Engineer: A tyrosine on a strand of head decoration protein, our target, sits in a site rich in valines and prolines. We start from a 68-residue minibinder.

Target: MADARKSYIIPAFVGGHPVVQEPITLVNATAAEVTLLAGTVLGRITASRKYAAHAPAASDGSESARRILVEDVTIPASGEAKTVAYSHGEFRAAGLTWASGITTTQKNTAIDSLADAGLFVK

Starting binder: QNSSSEYEENVRLMFKVGKRTFKKLLRQNGIDADGLSKKEFKREFRQYQKQYMPPSMFQEFEKVFKQQ

Co-folded model of the target and the binder:
């Protein structure tokens, strides 16, 4: 019987404090289908206010970490997908997915940006 | 600013994503979601989803949930 475990069934990267979720739109500007994993750190593209994987070296707004993805999402080539992201809460850094090649400095900057947005990484 | 229809669509999106996420978490904890009765699943999923929503949004979620 699994009923005693239901109050503790949460993703490994979510902390023990209350979290809030919100709907978002993910965009994929590339010519190939993209799958983002639960726990991916997201940035918001300023021009469209839509989300993509946090890209520390970008200049379109996605370089500023703002949200964390709730579930795995596959986004069509040159397309979009509606989904859900965490907008507030505490999170464990070890369980988050970061951009390939992200530096320690870039990660610390992103963690500060997440904190400014109400997402506290510990 | 949000219309009632847009708000309802967003709540339904959160219901769908929450349901898939809950089933995945159950499997990760060794629990077969398909082995739960519909009543058991609804009870457990409701409790899971309640922790992620402000009270007002959860009231709207419960309307969608009761339609299931």
């Amino acid at each position: 019987m699994a009923d005693a475990r239901k109050s503790y069934i949460i993703p490994a990267f979510v902390g023990g404090h209350p979290v809030v979720q919100e709907p978002i739109t993910l965009v994929n500007a590339t010519a190939a289908e993209v799958t983002l994993l639960a726990g991916t750190v997201l940035g918001r593209i300023t021009a469209s206010r839509k989300y993509a994987a946090h890209a520390p070296a970008a200049s379109d707004g996605s370089e500023s970490a703002r949200r964390i993805l709730v579930e795995d999402v596959t986004i069509p080539a040159s397309g979009e997908a509606k989904t859900v992201a965490y907008s507030h809460g505490e999170f464990r850094a070890a369980g988050l997915t970061w951009a390939s090649g992200i530096t320690t400095t870039q990660k610390n900057t992103a963690i500060d940006s997440l904190a400014d947005a109400g997402l506290f990484v510990k | 600013q949000n219309s009632s229809s847009e708000y309802e669509e967003n709540v339904r999106l959160m219901f769908k994503v929450g349901k898939r996420t809950f089933k995945k978490l159950l499997r990760q904890n060794g629990i077969d979601a398909d082995g739960l009765s519909k009543k058991e699943f609804k009870r457990e999923f409701r409790q899971y989803q309640k922790q992620y929503m402000p009270p007002s949004m959860f009231q709207e979620f419960e309307k969608v949930f009761k339609q299931q």

How do they meet?

Analyst: Every structure and every shift in binding here is computed, with nothing measured. That tyrosine, target Y86, lies against Y52 on the binder's second helix. The first helix lays L13, M14, V17 and L25 on the target, while its R20 and K24 pair with target E71 and D72. I mark target residues as such; all others are the binder's.

Engineer: What do M14N and Y52I do in the first round?

Analyst: Together they are predicted to be very harmful. M14 originally rests on target Q21, P23 and V84, and Y52 on target V19, Q21 and Y86. The variant has no reliable placement, perhaps because both changes remove nonpolar surface. The start remains the incumbent, our best design so far.

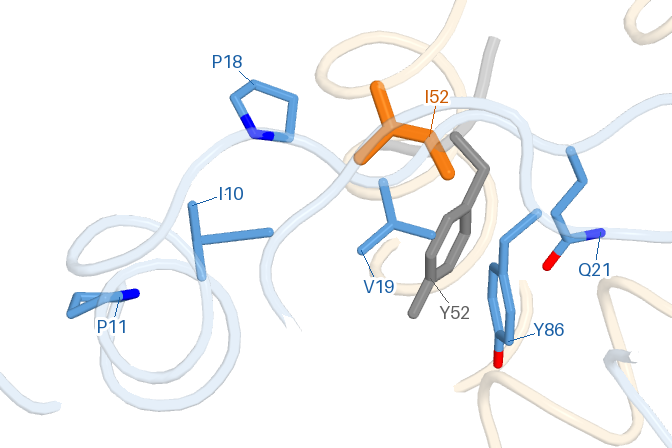
Y52I near target V19, Q21 and Y86, with the old side chain gray, the new one orange and target residues blue. Dashes in these pictures mark polar contacts in a single prediction; a bond that most other predictions lack is treated as absent in the text.

Engineer: What about T21N with E44Y?

Analyst: That pair is predicted to be harmful. T21, on the first helix, only grazes target V70 and E71, and E44, on the second, grazes target D3. Such light contacts do not explain the loss, and the variant's position is uncertain.

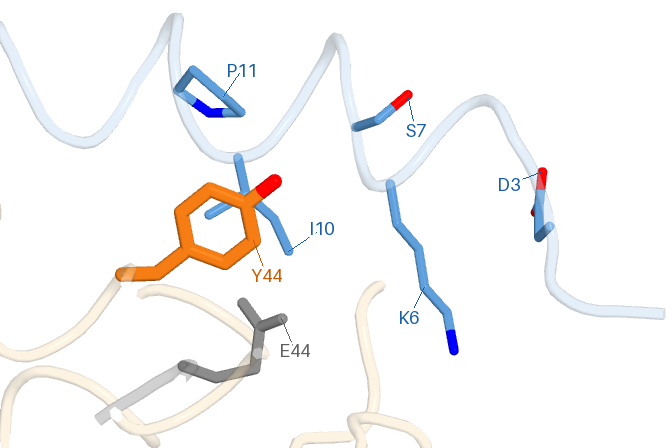
E44Y with target D3, K6 and S7.

Engineer: And N10I with I31L?

Analyst: Harmful, by the prediction. N10 on the first helix lies against target P23, while loop residue I31 brushes target I9. Without a dependable model of the new complex, neither change can be singled out.

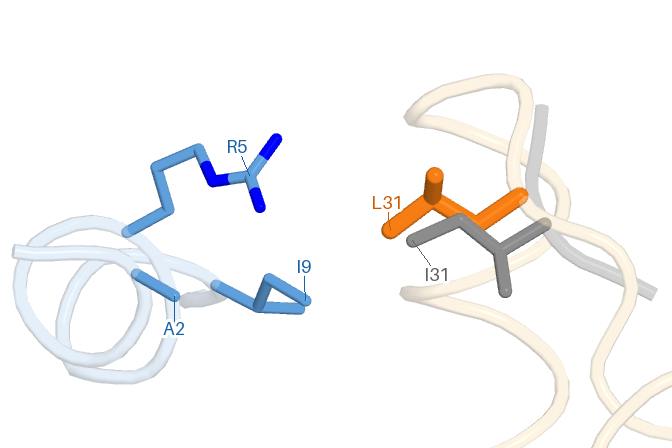
I31L with target A2, R5 and I9.

Engineer: How do I31F and Y48L fare?

Analyst: They are predicted to be harmful. I31 and the second helix's Y48 both skim target I9. Adding one ring and removing another might disturb the binder's own packing, but the new contacts are unresolved.

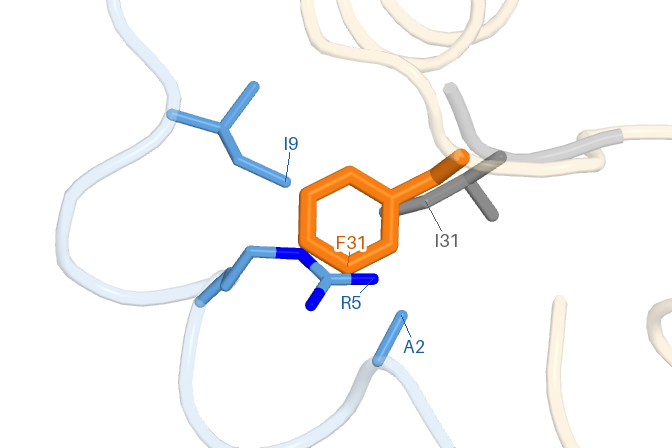
I31F laid onto the earlier design's pose, with target A2, R5 and I9.

Engineer: What does P54E do?

Analyst: It is predicted to be helpful and enters the incumbent. In the loop after the second helix, proline rests on target V20. Glutamate keeps that contact, adds target P18 and forms a backbone-to-backbone hydrogen bond with target V19. Proline restricts the backbone and lacks an amide hydrogen, so its removal may matter more than the new charge. The binder also shifts: L13 gains target V84, V17 gains target V70, and Y52 trades packing against target Q21 for target P11.

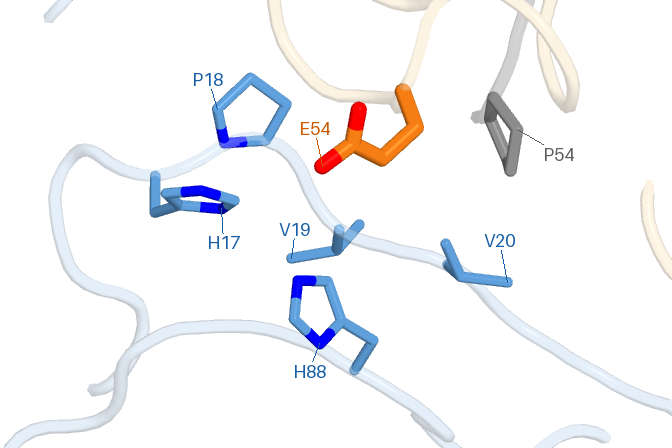
P54E with target P18, V19 and V20, the old binder laid onto the new pose.

Engineer: On that design, what about M14A?

Analyst: The change is predicted to be severely harmful. Methionine spans target Q21, E22, P23 and V84, whereas alanine scarcely reaches target Q21 and V84. This patch seems to need a long side chain to cover it.

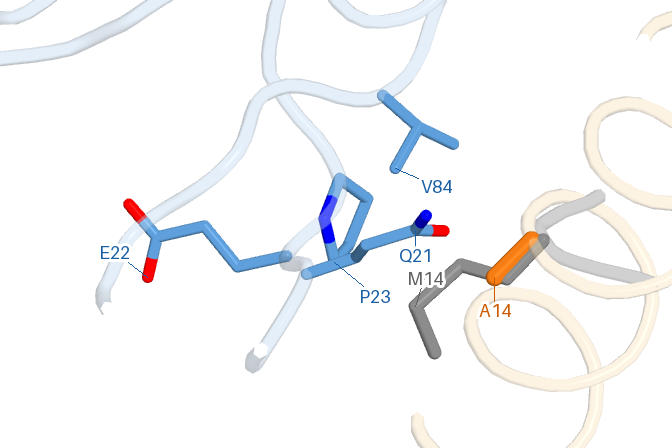
M14A with target Q21, E22, P23 and V84.

Engineer: And E44T?

Analyst: It is predicted to be very harmful. E44 makes only glancing contact with target K6, which hardly explains so large a loss, and the variant cannot be placed reliably. Threonine's poorer fit to helices or the lost negative charge could contribute.

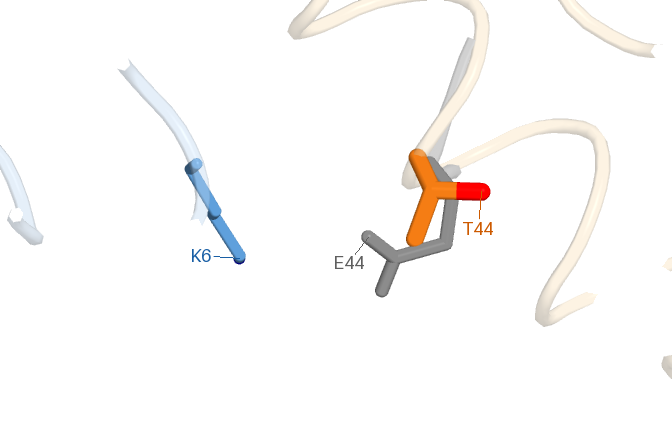
E44T laid onto the earlier design's pose, with target K6.

Engineer: How does Y52M come out?

Analyst: Here it is predicted to be harmful. Y52 contacts target I10, P11, V14, V19 and Y86, with hydrogen bonds to target Q21, Y86 and the backbone of target V19. Methionine packs against only target V19 and Y86, with a backbone hydrogen bond to target Q21. The disturbance appears to spread: M14 loses target P23, and E54 loses target P18 and its bond to target V19.

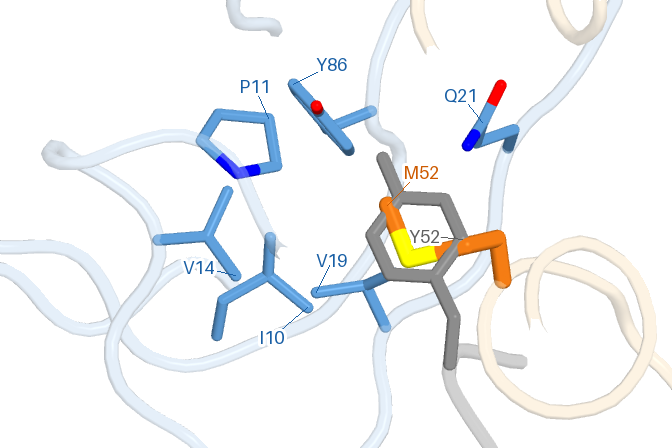
Y52M with target I10, V19, Q21 and Y86.

Engineer: What of I31V with M53F?

Analyst: The pair is predicted to be helpful, and both are carried forward. V31 gives up a faint contact with target I9. In the loop, M53 only brushes target P18, V19 and Q21, while phenylalanine settles against the latter two. The broad, rigid ring is a plausible source of the gain, though no variant separates the changes.

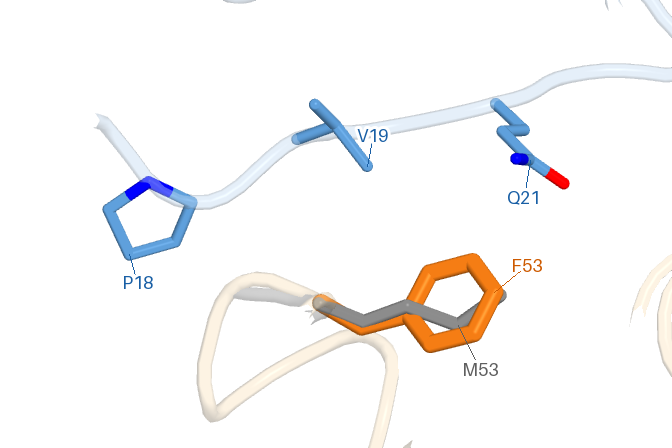
M53F with target P18, V19 and Q21.

Engineer: What happens with M14H?

Analyst: It is predicted to be strongly harmful. Methionine's fit over target Q21, E22, P23 and V84 gives way to no trustworthy arrangement. A stiff, polar ring probably follows that surface less well than a flexible chain.

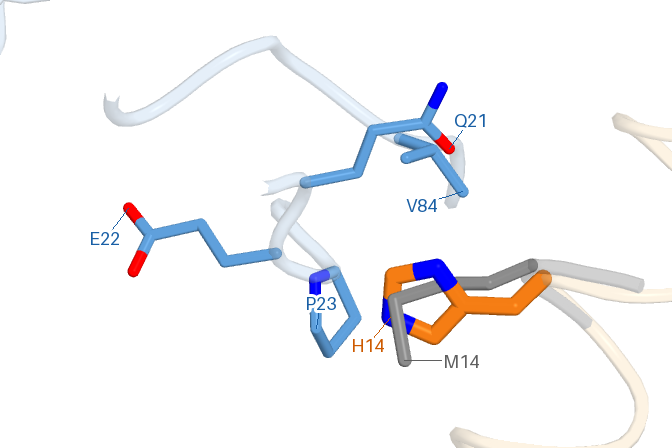
M14H with target Q21, E22, P23 and V84.

Engineer: And N10D with M14L?

Analyst: This combination is predicted to be harmful. D10 stays on target P23 and turns a hydrogen bond with target K82 into a salt bridge. Leucine meets the same target residues as methionine, though Y52 loses target V14. The contacts explain little, but a new salt bridge evidently guarantees no gain.

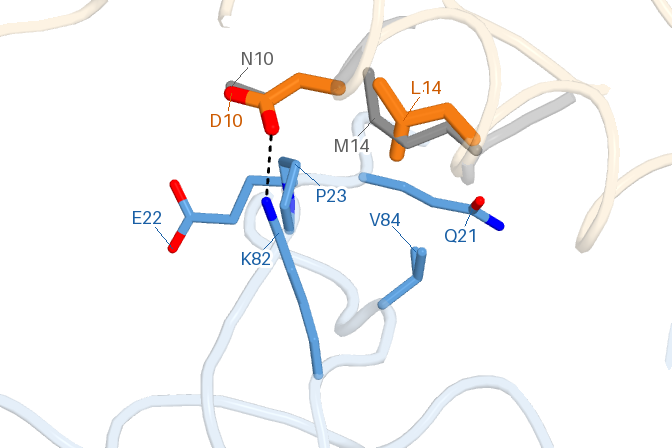
M14L and N10D with target Q21, P23, K82 and V84.

Engineer: How about L13I with K24V?

Analyst: Very harmful, according to the prediction. L13 covers target K82, T83 and V84, but isoleucine, branching nearer the backbone, just grazes target V84. V24 cannot replace lysine's salt bridge to target D72. V17 also loses target V70, and Y52 its hydrogen bond to target Q21. Either change could be responsible.

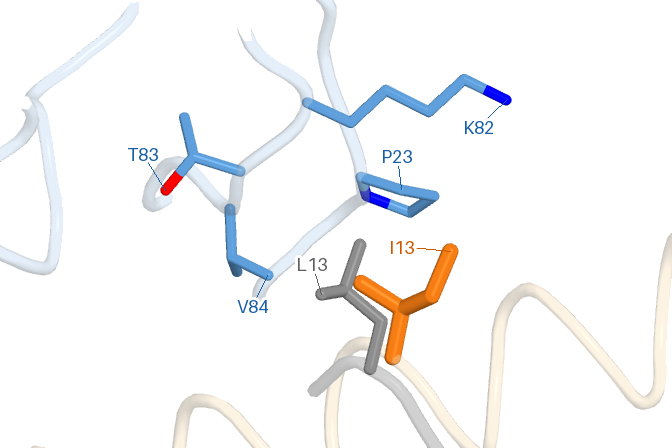
L13I with target K82, T83 and V84.

Engineer: What do M14H and Y52M do together?

Analyst: They are predicted to be harmful, though less so than M14H alone. Histidine hydrogen-bonds to target Q21 and keeps target E22 and V84, but misses target P23. M52 retains target I10, P11 and the backbone bond to target V19, while losing tyrosine's other contacts, including target Y86. Q51 picks up target I10. The effect of methionine at 52 seems to depend on the rest of the binder.

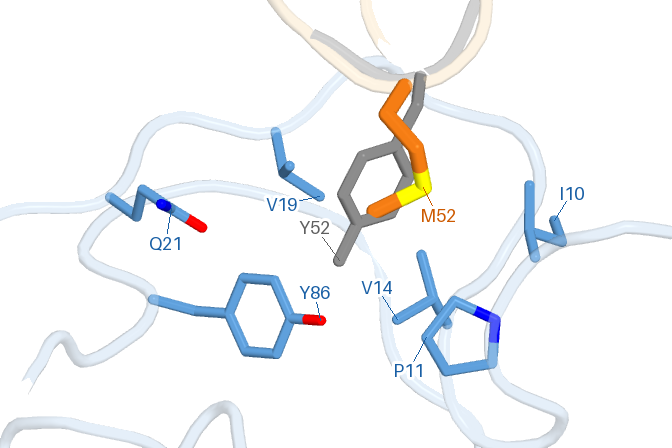
Y52M with target I10, P11, V19 and Y86.

Engineer: And L13N?

Analyst: That is predicted to be highly harmful. Leucine's packing across target K82, T83 and V84 dwindles to a slight touch on the last. Y52 also loses its packing against target Y86 and its hydrogen bond to target Q21. Nonpolar bulk at 13 may therefore help seat the whole binder.

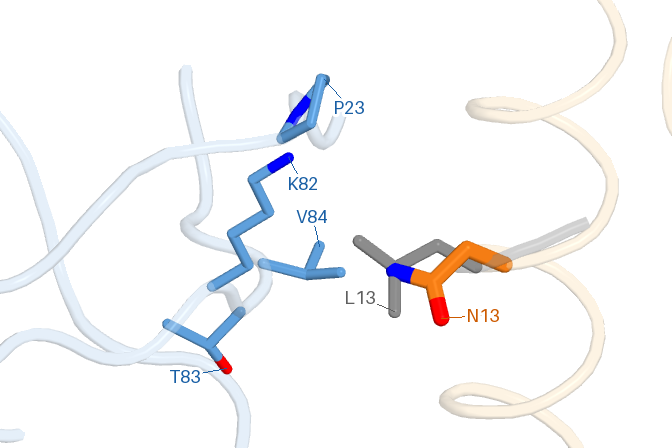
L13N with target K82, T83 and V84.

Engineer: What comes of V17Y with E54M?

Analyst: The two are predicted to be very harmful together. V17 nestles against target V70, E71 and V84, while E54 lies along target P18, V19 and V20 with its backbone bond. No convincing complex emerges. Tyrosine may be too large for valine's place, but E54M could share the blame.

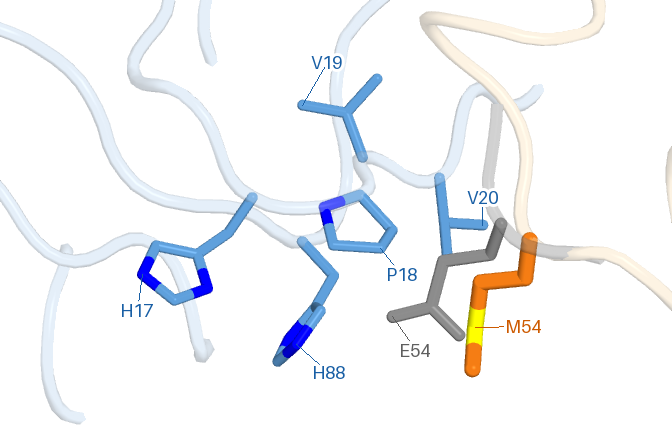
E54M with target P18, V19 and V20.

Engineer: And N10W with R20Y?

Analyst: This pair is predicted to be severely harmful. N10 touches target P23 and hydrogen-bonds to target K82, and R20 forms a salt bridge with target E71. The new contacts are uncertain, but tyrosine lacks arginine's charge, and tryptophan might crowd its neighbours.

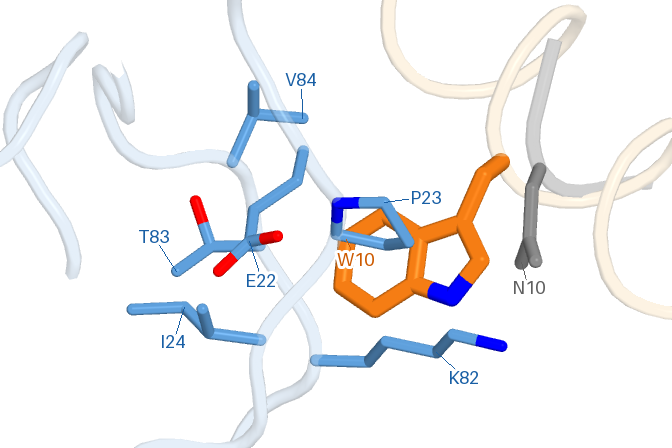
N10W laid onto the earlier design's pose, with target P23 and K82.

Engineer: What does V64L do?

Analyst: It is predicted to be very harmful. Neither residue at this third-helix position keeps contact with the target, so the interface offers no explanation. An effect on the binder's own fold is possible.

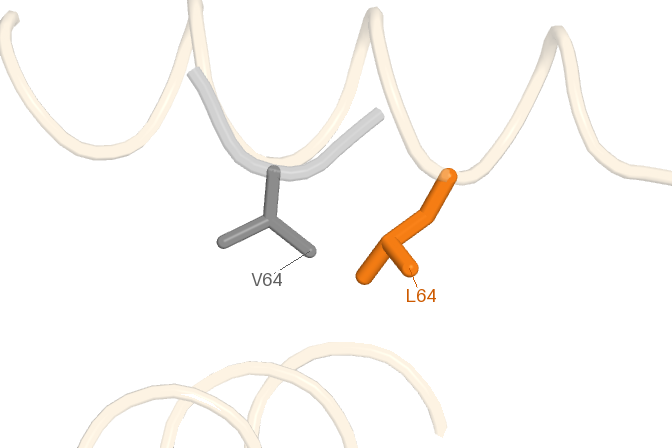
V64L, the old binder laid onto the new pose, with no target residue near enough to draw.

Engineer: How about L25V?

Analyst: The prediction is that it is strongly harmful. Leucine lies across target I9, I10 and P11, while the shorter valine meets target Y8 instead, as do L26 and E44. Meanwhile K24 loses its salt bridge to target D72, and Y52 loses target P11 and V14. Leucine's reach seems to keep this stretch of the target aligned with the binder.

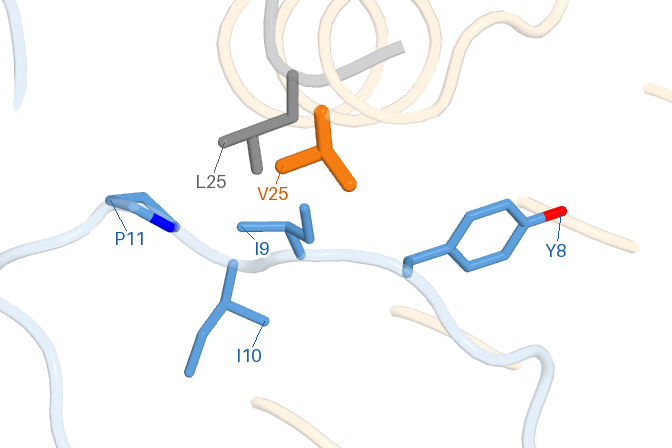
L25V with target Y8, I9, I10 and P11.

Engineer: And F15Y with Y52M?

Analyst: Together they are predicted to be helpful, and both join the incumbent. Position 15, on the first helix, has no lasting target contact before or after. M52 gives up tyrosine's hydrogen bonds to target Q21 and Y86, but preserves the packing against target I10, P11, V14, V19 and Y86 and the backbone bond to target V19. These contacts do not explain the gain. Y52M alone is unfavorable in a design lacking I31V and M53F, so that background, F15Y or both could make the difference.

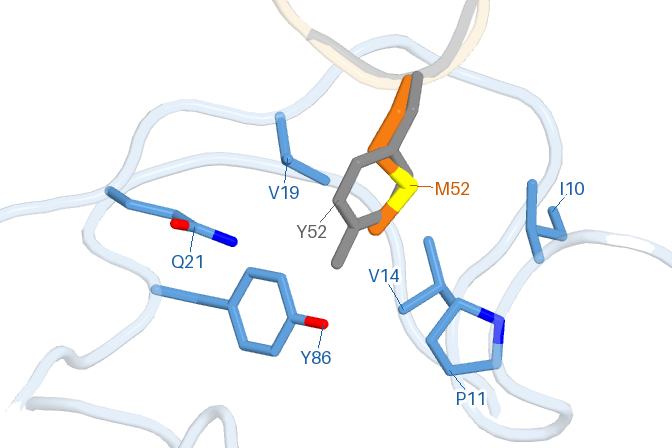
Y52M with target I10, P11, V14, V19 and Y86.

Engineer: Which design is best overall?

Analyst: The one carrying F15Y, I31V, Y52M, M53F and P54E. It is predicted to bind far better than the start, with a confidently modelled interface.

Final binder: QNSSSEYEENVRLMYKVGKRTFKKLLRQNGVDADGLSKKEFKREFRQYQKQMFEPSMFQEFEKVFKQQ

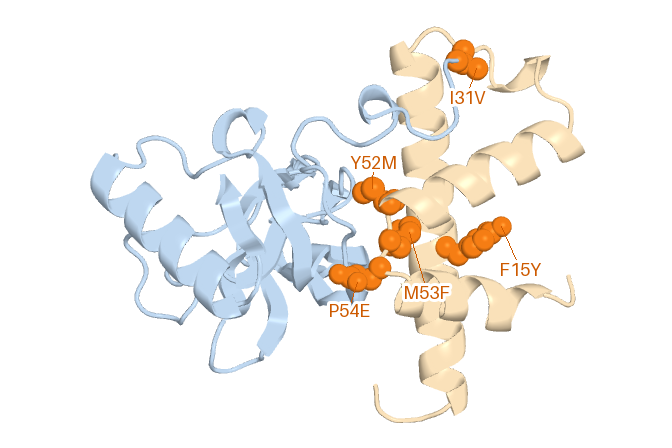
The final complex, target pale blue and binder pale orange, with side chains that differ from the start as orange spheres.

Engineer: So what does this target want from a binder?

Analyst: The predictions favor a first helix with closely fitted nonpolar side chains: leucine at 13 and methionine at 14 around target V84, and leucine at 25 across target I9, I10 and P11. Single changes support each. They also favor keeping a small valine at 17, asparagine at 10 by target K82, and positive charges at 20 and 24 opposite target E71 and D72, although that evidence comes from paired changes.

Around target V19, they favor backbone hydrogen bonds from 52 and 54, with glutamate over proline at 54. Alongside their partner changes, phenylalanine suits 53 and methionine suits 52, where it still reaches from target I10 to target Y86.

They disfavor shortened or polar replacements at 13 and 14, a shorter chain at 25, and pairs of changes that put large rings at 10 or 17 or remove the salt bridges. They also disfavor threonine at 44 and leucine at 64, even though those positions have little or no contact with the target.